Shaping a nanobody against a death-on-curing family toxin

A helical glutamate, set beside a patch of largely nonpolar side chains, marked the site studied on the target, a type II toxin-antitoxin system death-on-curing family toxin from Actinomycetes. Every interface described here was generated by a model, and every effect on binding was predicted from those structures rather than measured.

The target sequence was: MSSAAVIYLDASLIVEITTLTLRQNEQDDAVVRDYGLLESAAHRPRSSSFGVEHYPGLFDKAAALMQSLARNHVFVDGNKRAAWNCTATFLEVNGAPLIEPVDQDRAEAFVLDVATGSLGDIEDIATALRTFHAAG

The starting nanobody, numbered sequentially rather than by an antibody scheme, was: EVQLVESGGGVVQPGGSLRLSCAASGFDFSDSAMSWVRQAPGKGPEWVSSIFSTLRLRMYADSVKGRFTISRDNSKNTLYLQMNSLRPEDTALYYCAKDFHHGQPLDRSSQGTLVTVSS

Structure prediction before any mutation:
Amino acid sequence: MSSAAVIYLDASLIVEITTLTLRQNEQDDAVVRDYGLLESAAHRPRSSSFGVEHYPGLFDKAAALMQSLARNHVFVDGNKRAAWNCTATFLEVNGAPLIEPVDQDRAEAFVLDVATGSLGDIEDIATALRTFHAAG
Amino acid sequence: EVQLVESGGGVVQPGGSLRLSCAASGFDFSDSAMSWVRQAPGKGPEWVSSIFSTLRLRMYADSVKGRFTISRDNSKNTLYLQMNSLRPEDTALYYCAKDFHHGQPLDRSSQGTLVTVSS
């Protein structure tokens, strides 16, 4: 039905995005703390059981990626910023970019809520992400 | 309306270099991902590279990685493709597109610029 297959970020792209994120603050390249968690985060948005996707909607997939990167300490540093930028990139490559300019205080509070577990349900994270989505 | 005008193509020997330009208008260039796509004679469109508004992240097809560099100048609404170490298989009509176009049908709204790599 849909001809547009979802484009997923692989582990190497997640590391690249994180490195770019750190370099904005004149830090060194990303250092992966746990490659297993990196691979798990990269795979989670496409995960399925018995042919049924765990995260069928685009924003459900983005939420799963966000949550994994924000909470799981994949990198030595920059996990929250990586979670935001990887999620923003995922949505942009799939035609649902976030609104620009981003309200930085609101985005920071949102990512912190995901990281701490205060916002823990995928549905709630996805709903919040939709409020950042650019129309059009 | 979206308007894209490519330039910089030409004939070059293998190992040579070319720089393509794409002048854009009719949309918010600085907030848009931009892509280069090529179409070799008798073949379908092939995605070459994209540059995203997020962190100006750059992505490349495996066939051009390490040889091509995408860039943009948002103050001039211009997209660039620096092509080095050109090979005969790079021969194609090159055109730019708004947004990411990996693997999708393309309604081309521009003429593109022809790159021919031959000895």

That glutamate, the target's E92, formed backbone and side-chain hydrogen bonds with the binder's S53 and T54. Nearby, binder F52 rested against target E92 and V93, and binder L55, L57 and M59 covered a helical face running from target L13 to Q24. Binder F100 reached I7 in a target loop.

The first step introduced D31S+S53N. Binder D31 had grazed target E100, and S53 had been hydrogen-bonded to target E92. The variant was predicted to bind better and became the best design so far. S31 made no lasting contact, while N53 retained only the backbone bond. Removing a negative charge near a target glutamate may have helped, but neither mutation was tested alone.

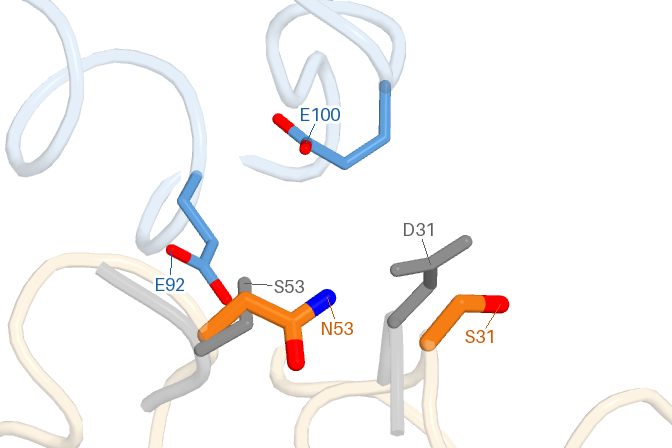
D31S+S53N beside target E92 and E100, with old side chains in gray, new ones in orange and target residues in blue. Only one of the repeated predictions is pictured each time, with dashes for its possible hydrogen bonds; some don't hold up in repeat predictions, and the text doesn't count them.

The next step, N53G, removed the side chain from a residue that met target E92 through a backbone bond. Predicted binding was far worse, and N53 stayed. No reliable pose emerged. Glycine can still form backbone bonds, so the cost may have come from a looser loop.

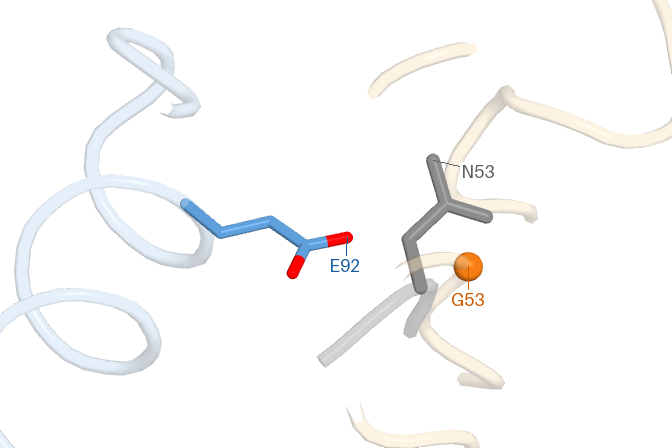
N53G laid onto the earlier pose, beside target E92.

In N53K+T54W+L55Y+H102M, binder N53 and T54 had bonded to target E92, with T54 also touching target T89. L55 had met target I17, Q24 and N85, and H102 target I7. This combination was predicted to bind far worse and was dropped. It could not be placed with confidence. Adjacent large aromatics may have crowded the helices, although the mutations could not be judged separately.

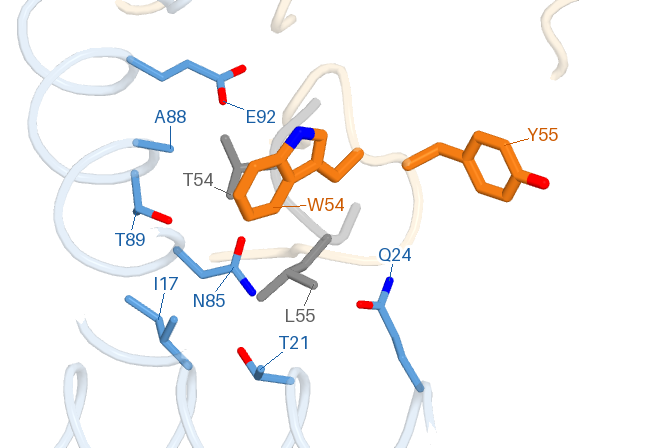
T54W+L55Y laid onto the earlier pose, near target I17, Q24, N85, T89 and E92.

F52S+N53H+L55S+M59F followed. Binder F52 had lain against target E92 and V93, N53 had bonded to E92, L55 had touched target I17, Q24 and N85, and M59 target L13. The prediction was for far worse binding, so none was retained. The binding geometry was uncertain, plausibly in part because the serines took away much nonpolar surface.

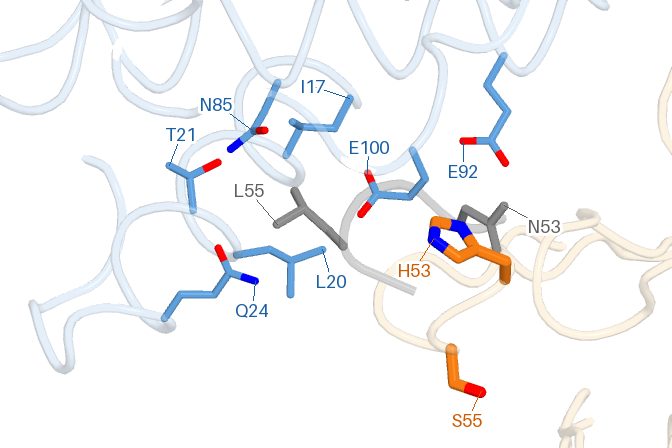
N53H+L55S laid onto the earlier pose, near target I17, Q24, N85 and E92.

H102D then replaced the binder histidine that leaned on target I7. It was predicted to bind far worse, and histidine remained. No dependable pose was found. A short, charged side chain is costly to strip of water, which may have made aspartate a poor neighbour for isoleucine.

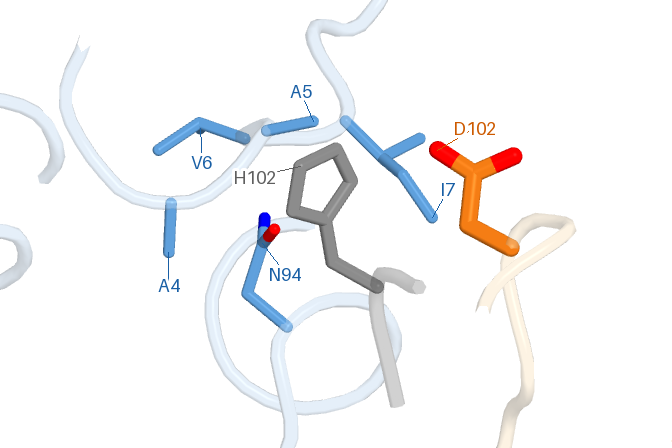
H102D laid onto the earlier pose, near target A4, A5 and I7.

F52L exchanged the aromatic ring resting on target E92 and V93 for a smaller, branched side chain. This design was predicted to bind better and was carried forward. L52 kept those partners and added target T89. Elsewhere, binder W47 reached target I7, binder M59 reached target V93, and binder K65 formed a salt bridge with target D10. Leucine probably fitted the helix more closely, letting the neighbouring surface settle onto the target.

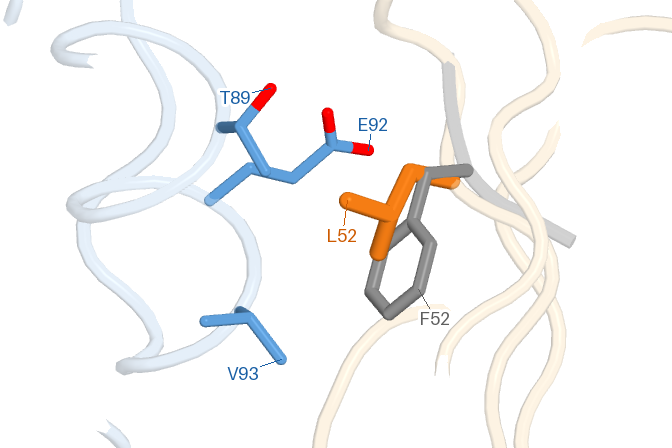
F52L beside target T89, E92 and V93.

The following step was L55S+H102I. By then binder L55 touched target I17, L20, Q24 and N85, while H102 lay against target A4 and A5 and bonded to the backbone of A5. The pair was predicted to bind far worse and was discarded. No trustworthy pose resulted. Serine offers little of leucine's packing and an isoleucine side chain cannot hydrogen-bond, so either loss could have mattered.

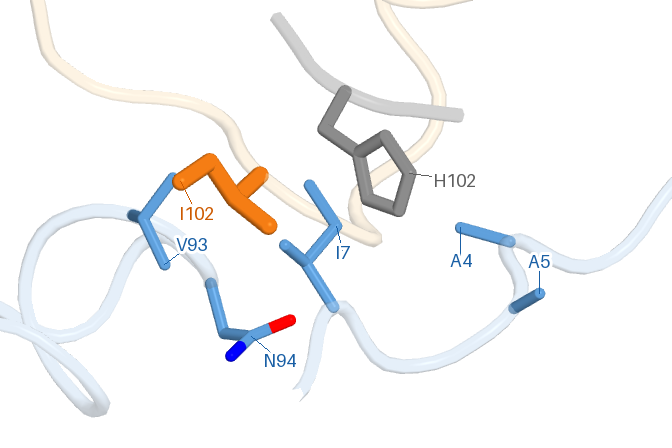
H102I laid onto the earlier pose, near target A4, A5 and I7.

Next came S32Y+A33M+T54V+H101I. Binder S32 and H101 had no stable contacts, A33 only brushed target E92, and T54 touched target T89 while bonding to E92. Predicted binding was better, and all four mutations entered the best design so far. M33 now pressed against target E92 and V93. V54 gave up the side-chain hydrogen bond, kept the backbone one and met target A88, while Y32 and I101 found no steady partner. Added nonpolar packing was a likely explanation, though no single mutation could be credited.

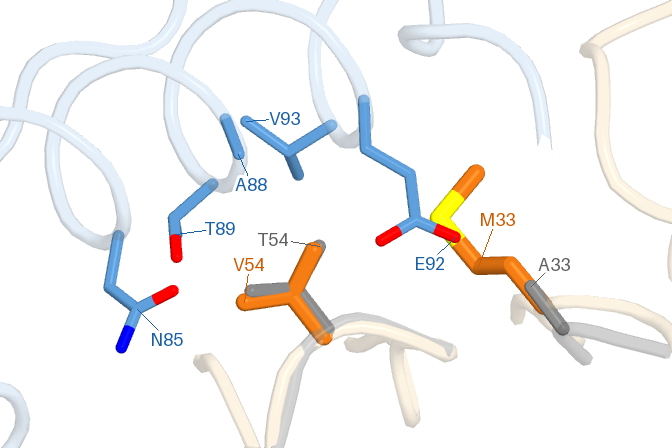
A33M+T54V beside target A88, T89, E92 and V93.

D28N+H102E altered two binder residues that, in this design, had no persistent contact with the target. The variant was predicted to bind worse and was set aside. E102 touched target A5, and N28 remained free. These contacts did not explain the decline.

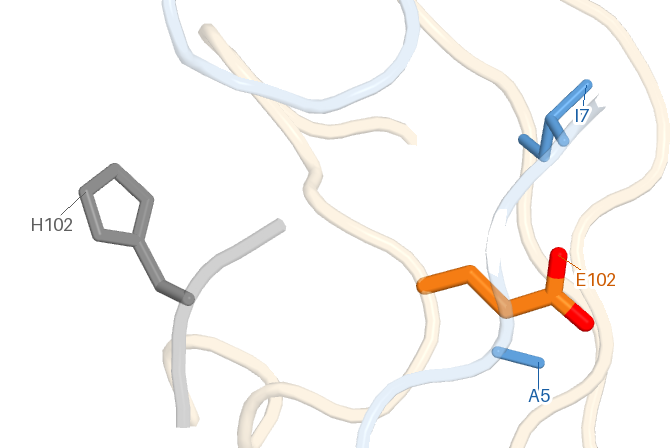
H102E near target A5 and I7, with the old binder laid onto the new pose.

D28N was then tried alone, again replacing an aspartate without a target partner. It too was predicted to bind worse, so D28 was kept. N28 gained no contact, which suggested an indirect effect on loop shape or charge. The previous result therefore could not be blamed on H102E alone.

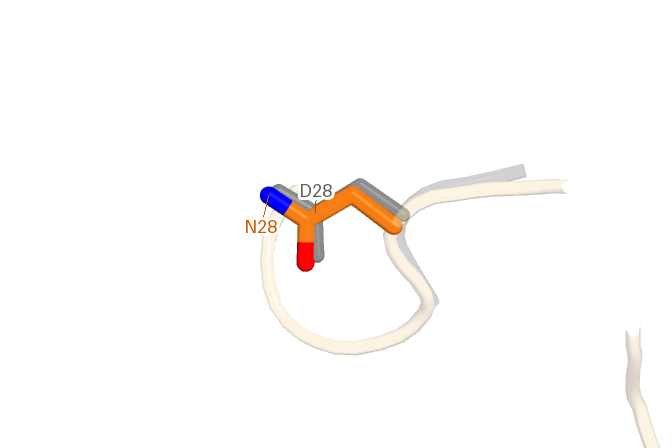
D28N, with no target residue close enough to be drawn.

M33H+S50M+V54P+L57K changed a broad stretch of the interface. Binder M33 had covered target E92 and V93, S50 had skimmed V93, V54 had engaged target A88 and E92, and L57 had rested on target L13, E16, I17 and T89. Binding was predicted to be far worse, and the set was rejected. The model gave no clear placement. Proline lacks a backbone amide hydrogen and lysine brings charge to a mostly nonpolar patch, so both were plausible causes.

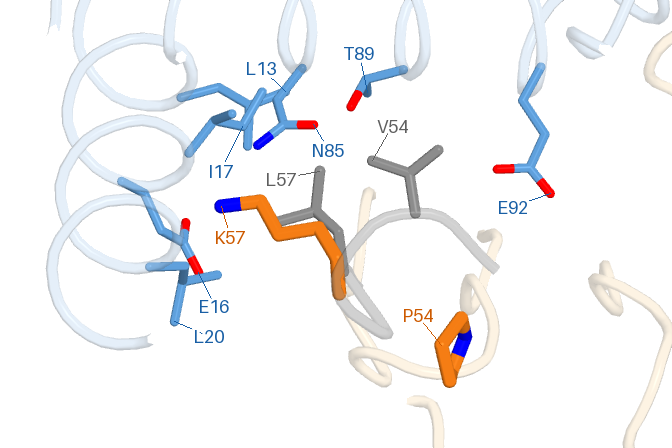
V54P+L57K laid onto the earlier pose, near target L13, E16, I17, T89 and E92.

Another step made L52K+N53K+L57N+M59W. Binder L52 had touched target T89, E92 and V93, and N53 had bonded to E92. L57 had met target L13, E16, I17 and T89, and M59 target L13 and V93. This variant was predicted to bind far worse and went no further. Its pose was unresolved. Replacing well-packed leucines with polar residues may have outweighed any attraction between the lysines and target E92.

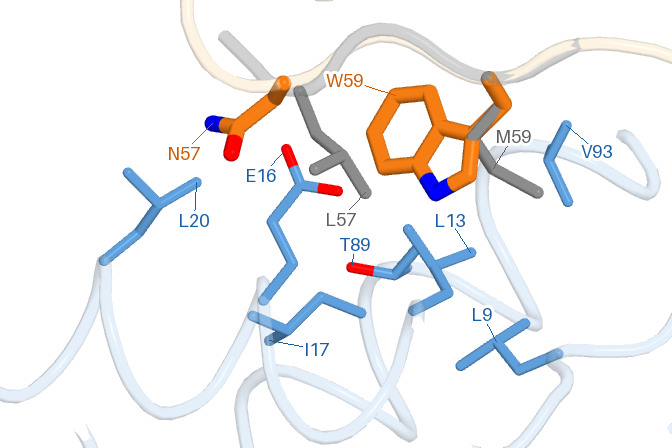
L57N+M59W laid onto the earlier pose, near target L13, E16, I17 and V93.

In S50T+V54I+L55H+F100I, binder S50 had been at the edge of target V93, V54 against target A88 and E92, and L55 among target I17, L20, Q24 and N85. F100 no longer had a steady contact. Far worse binding was predicted, leaving the best design so far unchanged. Without a reliable pose, extra bulk at position 54 and polarity at position 55 remained only possible reasons.

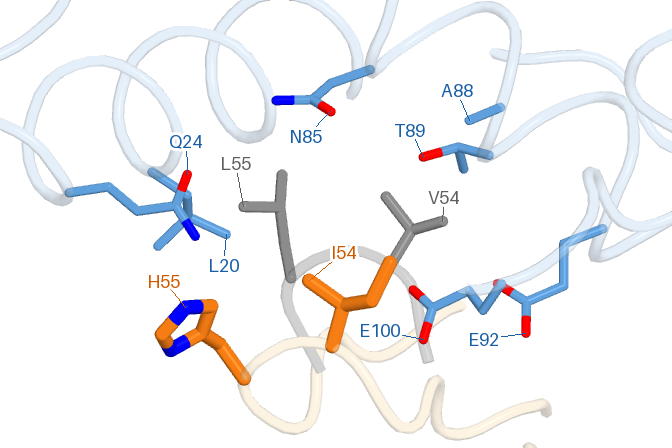
V54I+L55H laid onto the earlier pose, near target L20, Q24, N85, A88 and E92.

L52N+D99W replaced the binder leucine lying on target T89, E92 and V93, along with an aspartate that had no regular partner. It was predicted to bind far worse and was not adopted. The pose shifted, and N52 only grazed target T89 and E92. Binder N53 and V54 lost their backbone bonds to E92, and V54 left target A88. Binder W99, P45 and L57 reached target G95, S2 and L20, respectively, but these scattered gains apparently could not replace the central contacts.

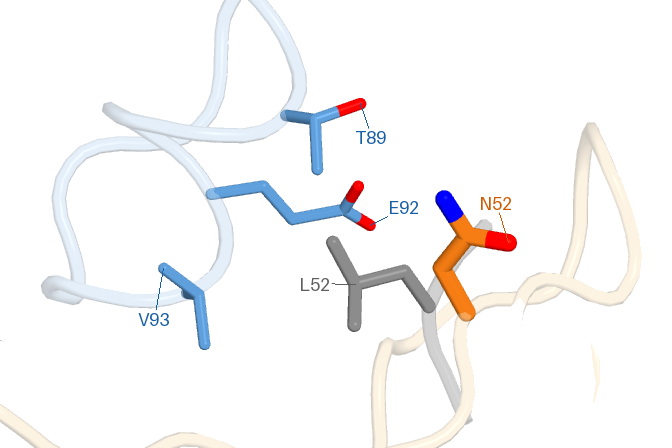
L52N beside target T89, E92 and V93.

M33I+N53G+V54L+F100L came next. Binder M33 had touched target E92 and V93, N53 and V54 had made backbone bonds to E92, V54 had also met target A88, and F100 had been unengaged. The design was predicted to bind far worse and was abandoned. No convincing pose was obtained. N53G had already been damaging alone and may have sufficed here, leaving the three nonpolar exchanges unjudged.

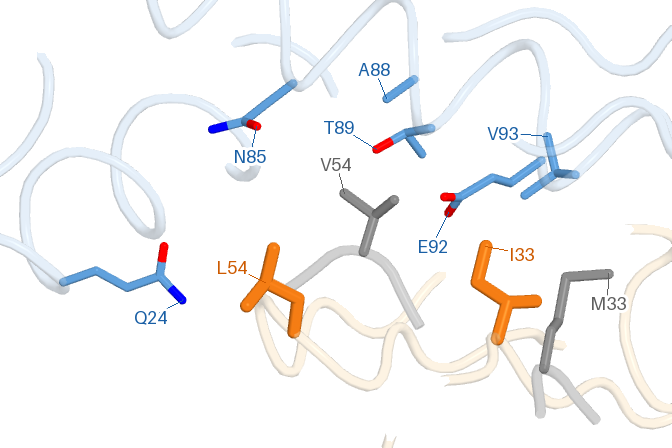
M33I+V54L near target N85, A88, T89, E92 and V93.

L106F enlarged a binder residue with no sustained target contact. Predicted binding was worse, and leucine was retained. F106 also stayed clear of the target, although binder H102 gained a hydrogen bond to the backbone of target A5. The contacts offered no reason for the loss.

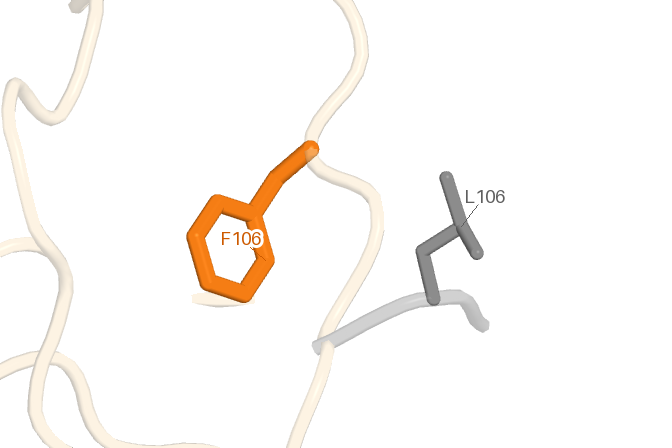
L106F, with the old binder laid onto the new pose and no target residue near enough to be drawn.

R56G removed a binder arginine that lay between L55 and L57 but held no target contact itself. The variant was predicted to bind worse, so R56 stayed. G56 found no partner, and binder H102 again bonded to the backbone of target A5. Glycine may have loosened the loop presenting the flanking leucines, though the contacts did not show this.

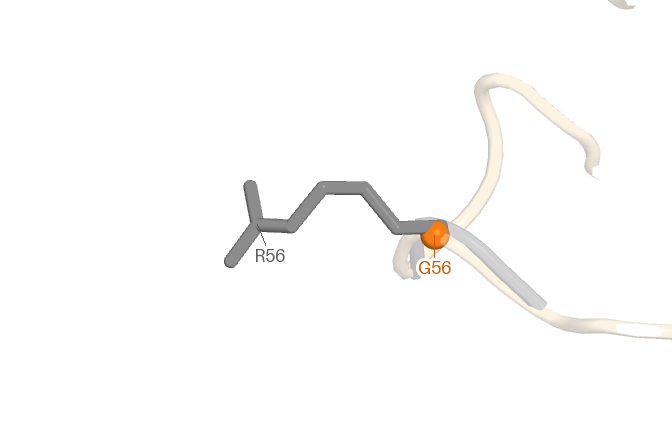
R56G, with no target residue close enough to be drawn.

L52K+V54W+L55H+F100T was then applied. Binder L52 had sat on target T89, E92 and V93, V54 on target A88 and E92, and L55 on target I17, L20, Q24 and N85, while F100 had no firm contact. It was predicted to bind worse and was not kept. In a shifted pose, K52 hydrogen-bonded to target T89 and formed a salt bridge with E92. W54 spread over target I17, L20, T21, Q24 and N85, H55 touched target L20 and Q24, and T100 met target V93 and bonded to its backbone. Binder M59 replaced L57 against target T89, and N53 lost its backbone bond to E92. The new contacts, though chemically reasonable, seemed not to repay the loss of the earlier arrangement.

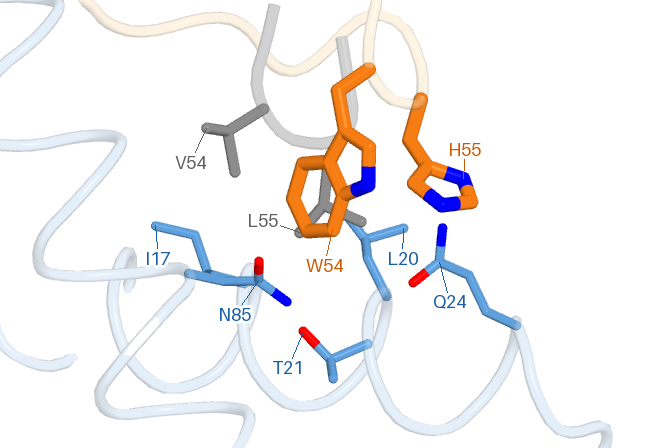
V54W+L55H near target I17, L20, T21, Q24 and N85, with the old binder laid onto the new pose.

The best design overall carried D31S+S32Y+A33M+F52L+S53N+T54V+H101I. It was predicted to bind far better than the starting nanobody, and its interface was modelled with confidence.

Its sequence was: EVQLVESGGGVVQPGGSLRLSCAASGFDFSSYMMSWVRQAPGKGPEWVSSILNVLRLRMYADSVKGRFTISRDNSKNTLYLQMNSLRPEDTALYYCAKDFIHGQPLDRSSQGTLVTVSS

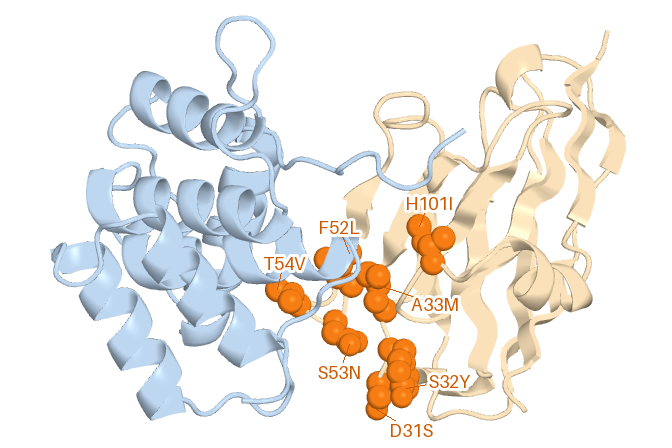
The whole final complex, with the target in pale blue, the binder in pale orange and side chains that differ from the start as orange spheres.

Taken together, the predictions favored a binder that held target E92 through backbone hydrogen bonds at positions 53 and 54 and covered the surrounding helices with moderately sized nonpolar side chains. Leucine at binder position 52, against target T89, E92 and V93, was the only improvement isolated by a single mutation. Binder M33 on target E92 and V93, N53 at E92, and V54 on target A88 were favored as parts of combinations. Binder L55, L57 and M59 supplied the packing along the target helix from L13 to Q24. At the rim, binder W47 met target I7 and binder K65 paired with target D10, although binder D62 left a like charge close to that aspartate.

The predictions disfavored glycine at binder positions 53 and 56, aspartate at 102, and even D28N and L106F outside the contact surface. They also went against every combination that put polar residues at 52, 55 or 57, or proline or anything larger than valine at 54. Compact nonpolar packing around intact backbone bonds to target E92 was favored over new contacts gained by shifting the pose.